User: The target is the HTH-type transcriptional regulator LeuO, from Pseudomonadota.

Target sequence: MTDLCKLDLNLLKAFVVLLDECNVSRSAQRLSVTQPAMSGILNRLRESFNDPLFVRVQHGMQPTDRAIELGKIARQILTDTPLSTNTPQQAGCLK

Starting antibody Fv, numbered sequentially along each chain: VH: EVQLVQSGGGLVQPGRSLRLSCTASGFTSNNLAYSWVRQAPGKGLEWVGFIDSKKQSYTTEYAASVKGRFTISRDDSKSIAYLQMNSLKTEDTAVYYCTRAHLHKSYWGQGTLVTVSS VL: DVVMTQSPLSLPVTPGEPASISCRSSQSLLTDEGENALDWYLQKPGQSPQLLIYLASNRASGVPDRFSGSGSGTDFTLKISRVEAEDVGVYYCMQSIDYDHVTFGPGTKVDIK

Computed backbone of the complex, before any changes:
């Protein structure tokens, strides 16, 4: 999953919020961004991974198998990334 | 096999109540909604309402024609959804379908006939 | 309160010939993500409905290539390039633009002449 390691932390956080909510509007509210901004973030994620990541269904959206796999790694990266350190860090790959 | 198996239904008089059940099996996700759709004899499909998953706080919505009379609930420990129909009217006579969507697939139960007649 | 209409309501066909069904919505079904929240269902005689096309133009799993969907905004079309006897049934469009409320079109009955 080397492509996940190239995303900035904000995009990675947004991806995890989308996985939690499975809803663009609620994801936007949770991140305090506009819905068009959240839709733009989803489109950037789709381009980066060349995968729909989420499928719109009649009552929301559902993650693809790829998104579920990527989500496990993304959550681990965010858990392992220190919030306040003297060392500047970006999202990193887990080994 | 992924399937929805329905039960309940039958003939009831106007003003009475009836509960339909929809048993889900083979689904790999607990985060799917259940929807109810009905079809009056010789007529088209009419959406009735839905109940969302626990992740979505079990929110419900209903068509205006049934709101206040019908209640959708679910029991995830048994993988069952229910449609409680109160104050039934003759215009509620229909085949009732439960349905779920998962990714690019739509799953429908076999349908259950409800007849509301004097 | 999205109103869905379909044309024609009845479509007699000859096997081997093309068929086209129109669906129109009272408001745009185009989402901020650039997808049209419009699905097509087929209900064959005596069966539950089955999904044919999702998000205006994508064939559902197992749906033959002769089915195609197109359109955007308020105007949508389902085409069958070469009708087969098994394609008989009622075709419904369905909108889900707001997630909370779903509306079906009135249906188009496709039958063999």
């Amino acid at each position: 999953m080397t492509d996940l390691c190239k995303l900035d932390l904000n995009l990675l956080k947004a991806f995890v919020v989308l996985l939690d909510e499975c809803n663009v509007s609620r994801s936007a509210q949770r991140l305090s961004v506009t819905q068009p901004a959240m839709s733009g973030i989803l489109n950037r994620l789709r381009e980066s991974f060349n995968d729909p990541l989420f499928v719109r269904v009649q009552h929301g959206m559902q993650p693809t198998d790829r998104a579920i796999e990527l989500g496990k790694i993304a959550r681990q990266i965010l858990t392992d990334t220190p919030l306040s350190t003297n060392t500047p860090q970006q999202a990193g790959c887990l080994k | 096999e992924v399937q929805l198996v329905q039960s309940g239904g039958g003939l009831v008089q106007p003003g009475r109540s009836l509960r339909l059940s929809c048993t889900a099996s083979g689904f790999t996700s607990n985060n799917l909604a259940y929807s109810w759709v009905r079809q009056a004899p010789g007529k088209g499909l009419e959406w009735v309402g839905f109940i969302d998953s626990k992740k979505q706080s079990y929110t419900t919505e209903y068509a205006a024609s049934v709101k206040g009379r019908f209640t959708i609930s679910r029991d995830d420990s048994k993988s069952i959804a229910y449609l409680q129909m109160n104050s039934l009217k003759t215009e509620d006579t229909a085949v009732y379908y439960c349905t779920r969507a998962h990714l690019h697939k739509s799953y429908w139960g076999q349908g259950t006939l409800v007849t509301v007649s004097s | 309160d999205v109103v869905m209409t379909q044309s024609p309501l009845s479509l007699p066909v000859t096997p081997g010939e093309p068929a086209s069904i129109s669906c129109r919505s009272s408001q745009s079904l185009l989402t901020d993500e650039g997808e049209n929240a419009l699905d097509w269902y087929l209900q064959k005689p005596g069966q539950s409905p089955q999904l044919l096309i999702y998000l205006a133009s994508n064939r559902a799993s197992g749906v033959p290539d002769r089915f195609s969907g197109s359109g955007s905004g308020t105007d949508f079309t389902l085409k069958i390039s070469r009708v087969e006897a098994e394609d008989v049934g009622v075709y419904y469009c369905m909108q889900s633009i707001d997630y909370d409320h779903v509306t079906f079109g009135p249906g188009t009955k496709v039958d063999i002449k």

Expert: All structures and binding outcomes here are computed predictions, with no experimental measurement behind them.

User: What happens with A to T at position 33 and F to S at position 50 in VH, plus M to N at position 94 in VL?

Expert: This variant is predicted to bind far worse than the starting design, which remains the reference. Originally, VH F50 rests against target H59 and VL M94 against target Q58, while VH A33 has no stable contact. The variant yields no reliable bound structure. Losing large nonpolar side chains around Q58 and H59 may be responsible, but no swap is isolated.

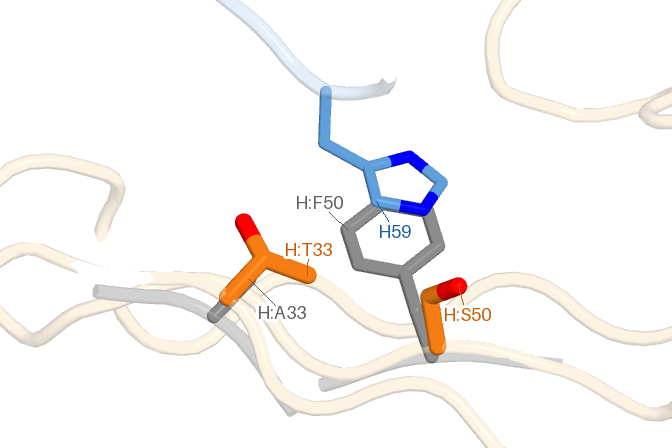
VH F to S at position 50 and A to T at position 33 are overlaid on the reference pose near H59, with old side chains gray, new ones orange and target residues blue. Throughout, dashed lines are the polar contacts of just the one model drawn; a bond that most other predictions lack is treated as absent in the text.

User: How about L to V at position 103 in VH?

Expert: Predicted binding is much weaker, so the reference stays. L103, in CDR-H3, lies against target V55 and Q62 and hydrogen-bonds to Q62 through its backbone. With valine, the antibody cannot be placed confidently. A shorter side chain that branches next to the backbone may disturb both the packing and the loop's shape.

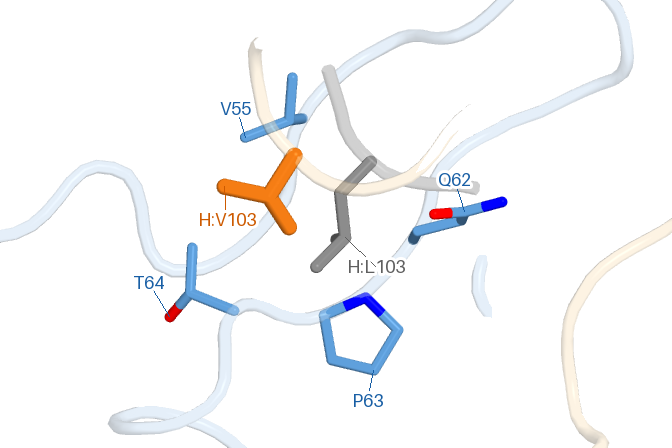
VH L to V at position 103 is shown with target V55, Q62, P63 and T64.

User: And H to Y at position 102 in VH with Y to G at position 99 in VL?

Expert: The pair is predicted to be tolerated, with no real gain, and is not kept. VL G99 preserves the backbone hydrogen bond to target H59 but loses the tyrosine's bond to R56 and its packing on R56, H59 and G60. VH H102 only grazes target Q62, whereas Y102 hydrogen-bonds to D65. The gain and loss may offset each other.

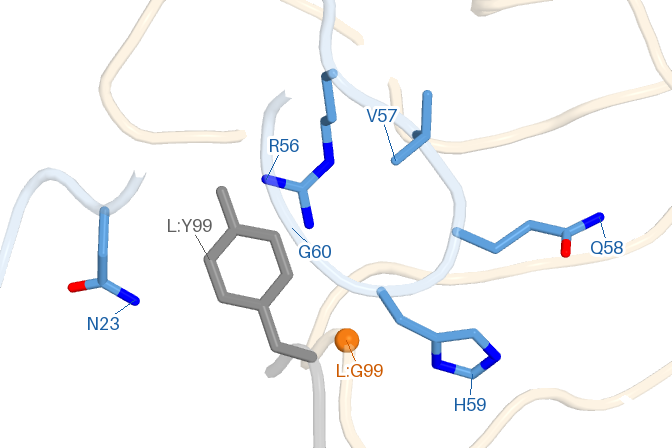
VL Y to G at position 99 is shown with target N23 and R56 through G60.

User: What does V to A at position 102 in VL do?

Expert: It is expected to enhance affinity, and this variant becomes the reference. In CDR-L3, valine makes only glancing contact with target Q58 and H59, while alanine sits against Q58. The smaller side chain may let that target loop settle closer. Elsewhere, VH K55 loses its hydrogen bond to the backbone of target D20.

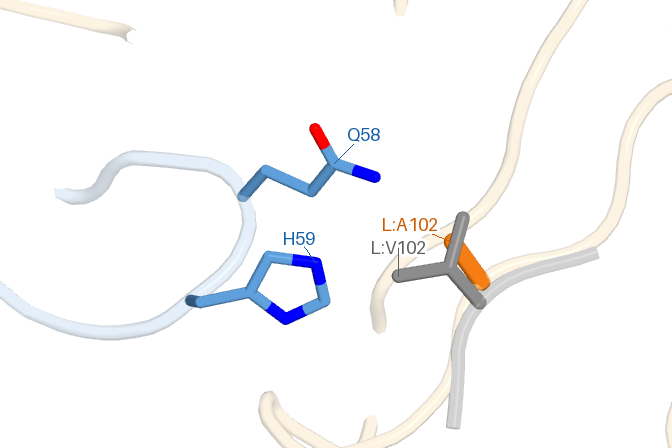
VL V to A at position 102 is shown with target Q58 and H59.

User: What about A to S at position 101 in VH?

Expert: Predicted binding is essentially unchanged, and the reference stands. Either residue at this CDR-H3 position packs against target V57 and bonds to Q62 through its backbone. The added hydroxyl fits but finds no partner on the target here.

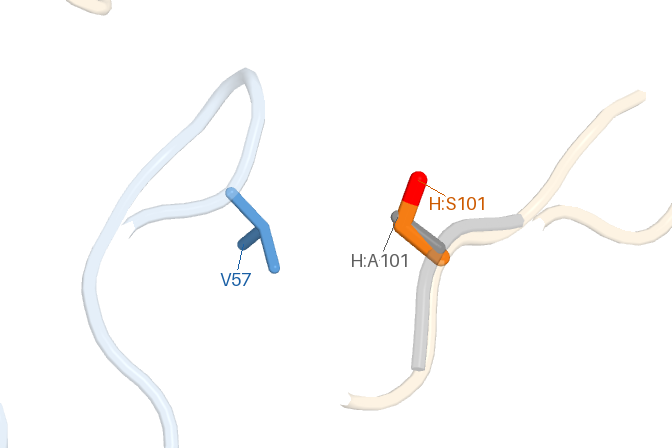
VH A to S at position 101 is shown with target V57.

User: And L to I at position 32 in VH?

Expert: The variant is predicted to bind more weakly and is set aside. Leucine and isoleucine at this CDR-H1 position both just brush target Q62, so the contacts do not explain the drop.

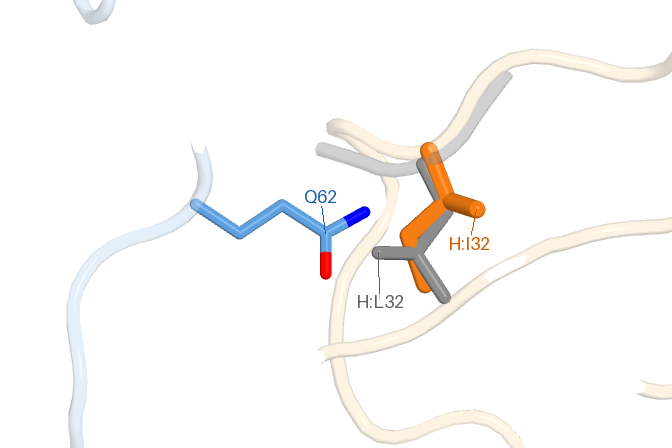
VH L to I at position 32 is shown with target Q62.

User: What if VH combines L to I at position 32, S to D at position 35 and A to S at position 101?

Expert: Together they are predicted to bind better, and all three enter the reference. VH D35 keeps serine's hydrogen bond to target H59 and adds packing against it. VH S101 trades packing on V57 for a hydrogen bond to Q58, retaining its backbone bond to Q62, which I32 still hardly reaches. VH W47 loses its packing on target H59, and VL E33 its packing on S39.

Since neither I32 nor S101 helps alone, D35 plausibly contributes, its carboxylate suiting a histidine partner. It is never added by itself, however, and the swaps may depend on one another.

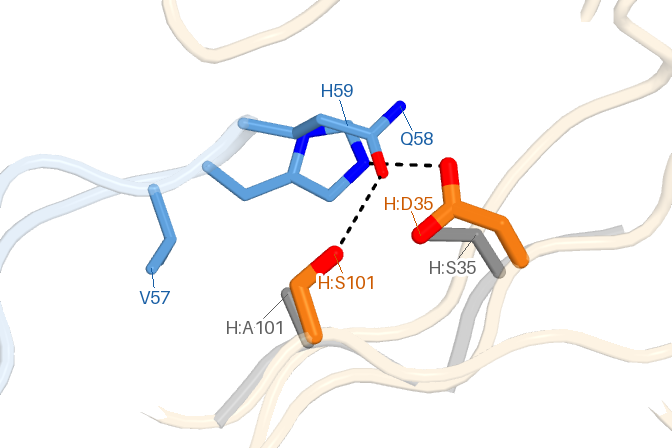
VH A to S at position 101 and S to D at position 35 are shown with target V57, Q58 and H59.

User: How does D to N at position 35 in VH fare?

Expert: It is predicted to be severely damaging, so D35 stays. The aspartate bonds to and packs against target H59, but asparagine gives no dependable model of the complex. The two are similar in size, which suggests that charge or the arrangement of hydrogen-bond acceptors matters. Charge is not an absolute requirement, since serine also bonds to H59 in earlier designs.

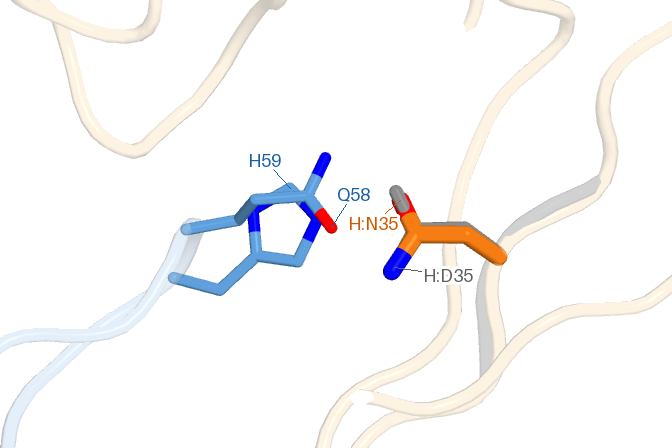
VH D to N at position 35 is overlaid on the reference pose beside target Q58 and H59.

User: What about S to Y at position 29 in VH?

Expert: This variant is predicted to bind more tightly and takes over as the reference. Serine in this part of CDR-H1 has no lasting contact, whereas tyrosine reaches target P63 and I68. Its ring probably helps by covering that nonpolar patch. New hydrogen bonds also join VH D35 to target Q58 and VH H104 to the backbone of target R56.

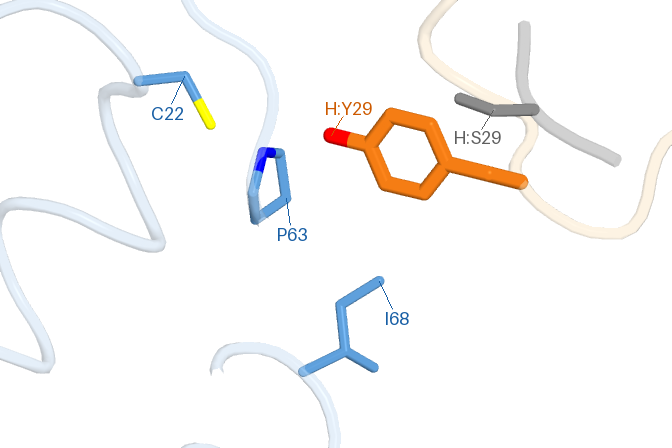
VH S to Y at position 29 is shown with target C22, P63 and I68.

User: And I to T at position 32 with A to N at position 33, both in VH?

Expert: The pair is expected to reduce affinity sharply and is dropped. T32 skims target Q62 as I32 does, and N33 packs on H59 as A33 does in the reference. VH W47 even regains packing on H59, and VH H102 bonds to Q62. These contacts do not account for the loss, though more polar side chains might unsettle CDR-H1.

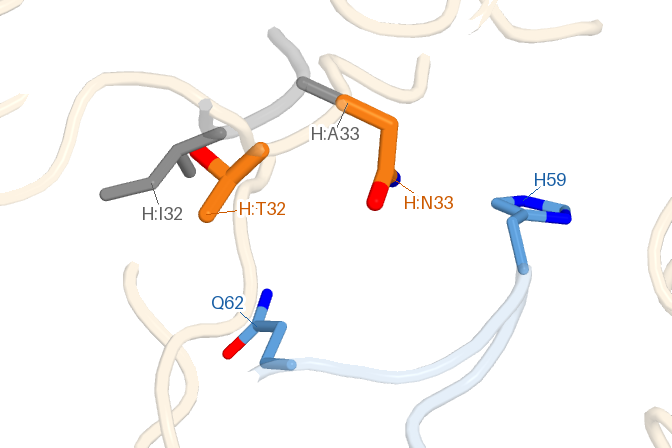
VH A to N at position 33 and I to T at position 32 are shown with target H59 and Q62.

User: What comes of Y to S at position 29 and L to F at position 103 in VH?

Expert: Predicted binding is far weaker, leaving the reference in place. S29 gives up the packing on target P63 and I68. F103 keeps leucine's backbone bond and packing with Q62 and extends to V55, P63 and T64. VL E33 also gains a hydrogen bond to target S39, and VL L55 packs on R56. Undoing the favorable tyrosine probably costs something, but phenylalanine's own effect cannot be separated.

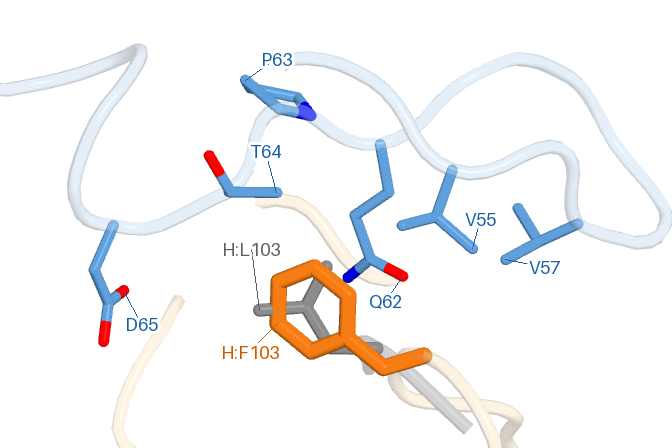
VH L to F at position 103 is shown with target V55, V57 and Q62 through D65.

User: How about Y to L at position 29 and H to N at position 102 in VH?

Expert: This variant is predicted to bind much worse and is not adopted. L29 fails to hold the tyrosine's contact with target P63 and I68, while N102, like histidine, scarcely meets Q62. VH H104 loses its bond to the target R56 backbone, although VH L103 gains packing on V55 and VL L55 on R56. Nonpolar character alone seems insufficient at position 29, but N102 may share the blame.

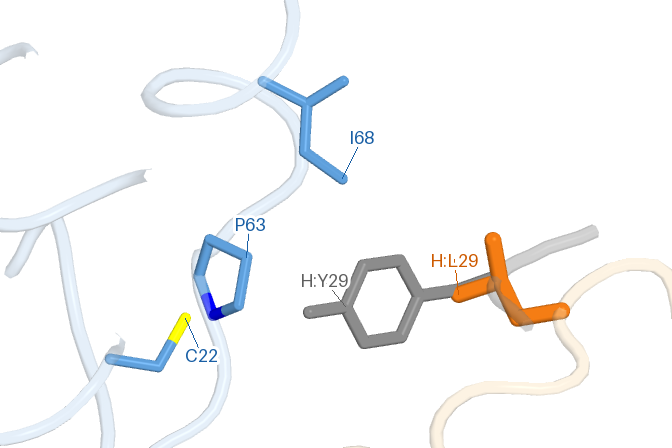
VH Y to L at position 29 is shown with target C22, P63 and I68.

User: And D to E at position 35 with F to M at position 50 in VH?

Expert: These swaps are expected to reduce affinity, so neither is kept. E35 retains the hydrogen bonds to target Q58 and H59 and packs on Q58 as well as H59. M50 packs on H59 as phenylalanine does, while VH W47 gains that contact and VH A33 loses it. A longer acid or the missing aromatic ring may fit less well, but the contacts do not settle which.

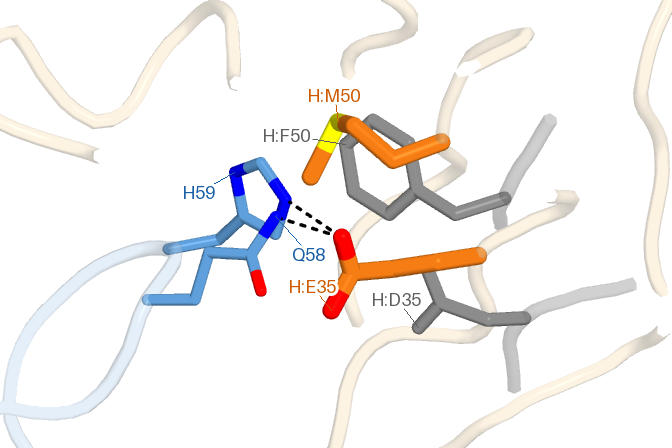
VH D to E at position 35 and F to M at position 50 are shown with target Q58 and H59.

User: What happens with D to N at position 52 and Q to H at position 56 in VH?

Expert: This CDR-H2 pair is predicted to be advantageous, and the variant becomes the reference. D52 hardly contacts target H59, whereas N52, whose amide can donate a hydrogen bond, bonds to its backbone. H56 maintains glutamine's bond to target R26 and exchanges a bond to the E21 backbone for packing on C22.

VH K55 recovers its bond to the target D20 backbone, and VL Y41 bonds to Q58 as VH D35 stops doing so. Either swap, or both, could supply the gain.

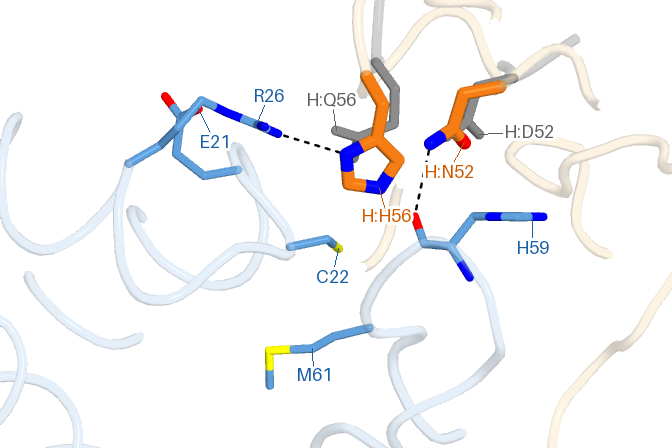
VH Q to H at position 56 and D to N at position 52 are shown with target E21, C22, R26, H59 and M61.

User: What about H to K at position 102 in VH, with E to F at position 33 and E to I at position 35 in VL?

Expert: The combination is predicted to be highly damaging, and the reference holds. The original contacts are all marginal: VH H102 with target Q62, VL E33 with V24 and S39, and VL E35 with R56. Yet the variant produces no convincing bound arrangement. Removing CDR-L1 acids and adding a lysine may be unfavorable near the target's arginines, though no single cause is established.

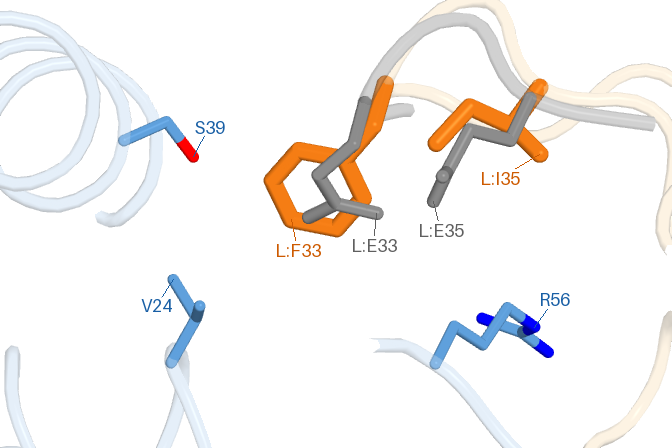
VL E to F at position 33 and E to I at position 35 are overlaid on the reference pose near target V24, S39 and R56.

User: And L to A at position 103 in VH, with E to L at position 33 and L to D at position 55 in VL?

Expert: The variant is predicted to bind worse, so the reference is retained. VH A103 loses leucine's backbone bond to target Q62. VL L33 packs on S39 and L42, where glutamate makes little contact, and VL D55 remains as peripheral to R56 as leucine. VH Y29 gains packing on Q62, VH H102 bonds to it, and VL E35 forms a salt bridge with target R46. The loss at VH position 103 may outweigh these additions, though the swaps are not separated.

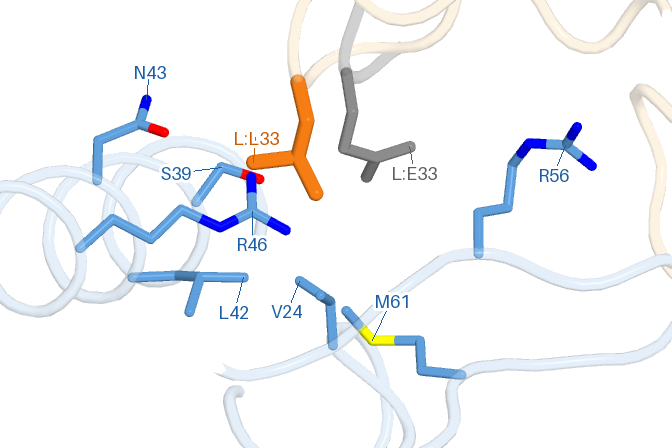
VL E to L at position 33 is shown with nearby target residues, including S39, L42 and R46.

User: Which design is best overall?

Expert: It is the reference that acquires VH N52 and H56. It also carries VH Y29, I32, D35 and S101, and VL A102. It is predicted to bind far better than the start, with a confidently modelled interface.

Its sequences are: VH: EVQLVQSGGGLVQPGRSLRLSCTASGFTYNNIAYDWVRQAPGKGLEWVGFINSKKHSYTTEYAASVKGRFTISRDDSKSIAYLQMNSLKTEDTAVYYCTRSHLHKSYWGQGTLVTVSS VL: DVVMTQSPLSLPVTPGEPASISCRSSQSLLTDEGENALDWYLQKPGQSPQLLIYLASNRASGVPDRFSGSGSGTDFTLKISRVEAEDVGVYYCMQSIDYDHATFGPGTKVDIK

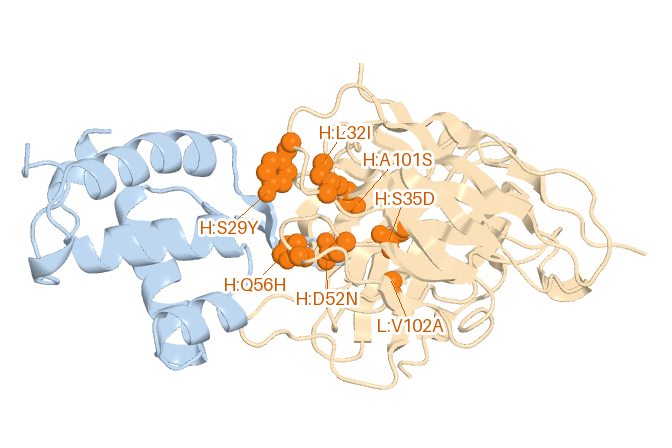
The final complex shows the target in pale blue and the binder in pale orange, with side chains that differ from the start as orange spheres.

User: What does this target want from a binder?

Expert: The predictions favor a close fit around target V55 through Q62. Target H59 is surrounded by small A33, acidic D35, aromatic F50 and hydrogen-bonding N52 in VH. Target Q58 takes hydrogen bonds from VH S101 and VL Y41 and packing from VL M94 and S96, with small alanine favored at VL position 102. Target R56 is held by VL T31, S96, I97 and Y99 and VH H104, while the backbones of VH S101 and L103 bond to Q62.

At the edges, the predictions favor tyrosine at VH position 29 over target P63 and I68, and the best design places VH K55 and H56 along L19, D20, C22 and R26.

They argue against asparagine at VH position 35 and valine at VH position 103. With less certainty, because the swaps come in groups, they also disfavor replacing VH Y29 or F50, making VH positions 32 and 33 polar, and removing the CDR-L1 acids. Extra contacts alone do not ensure stronger predicted binding.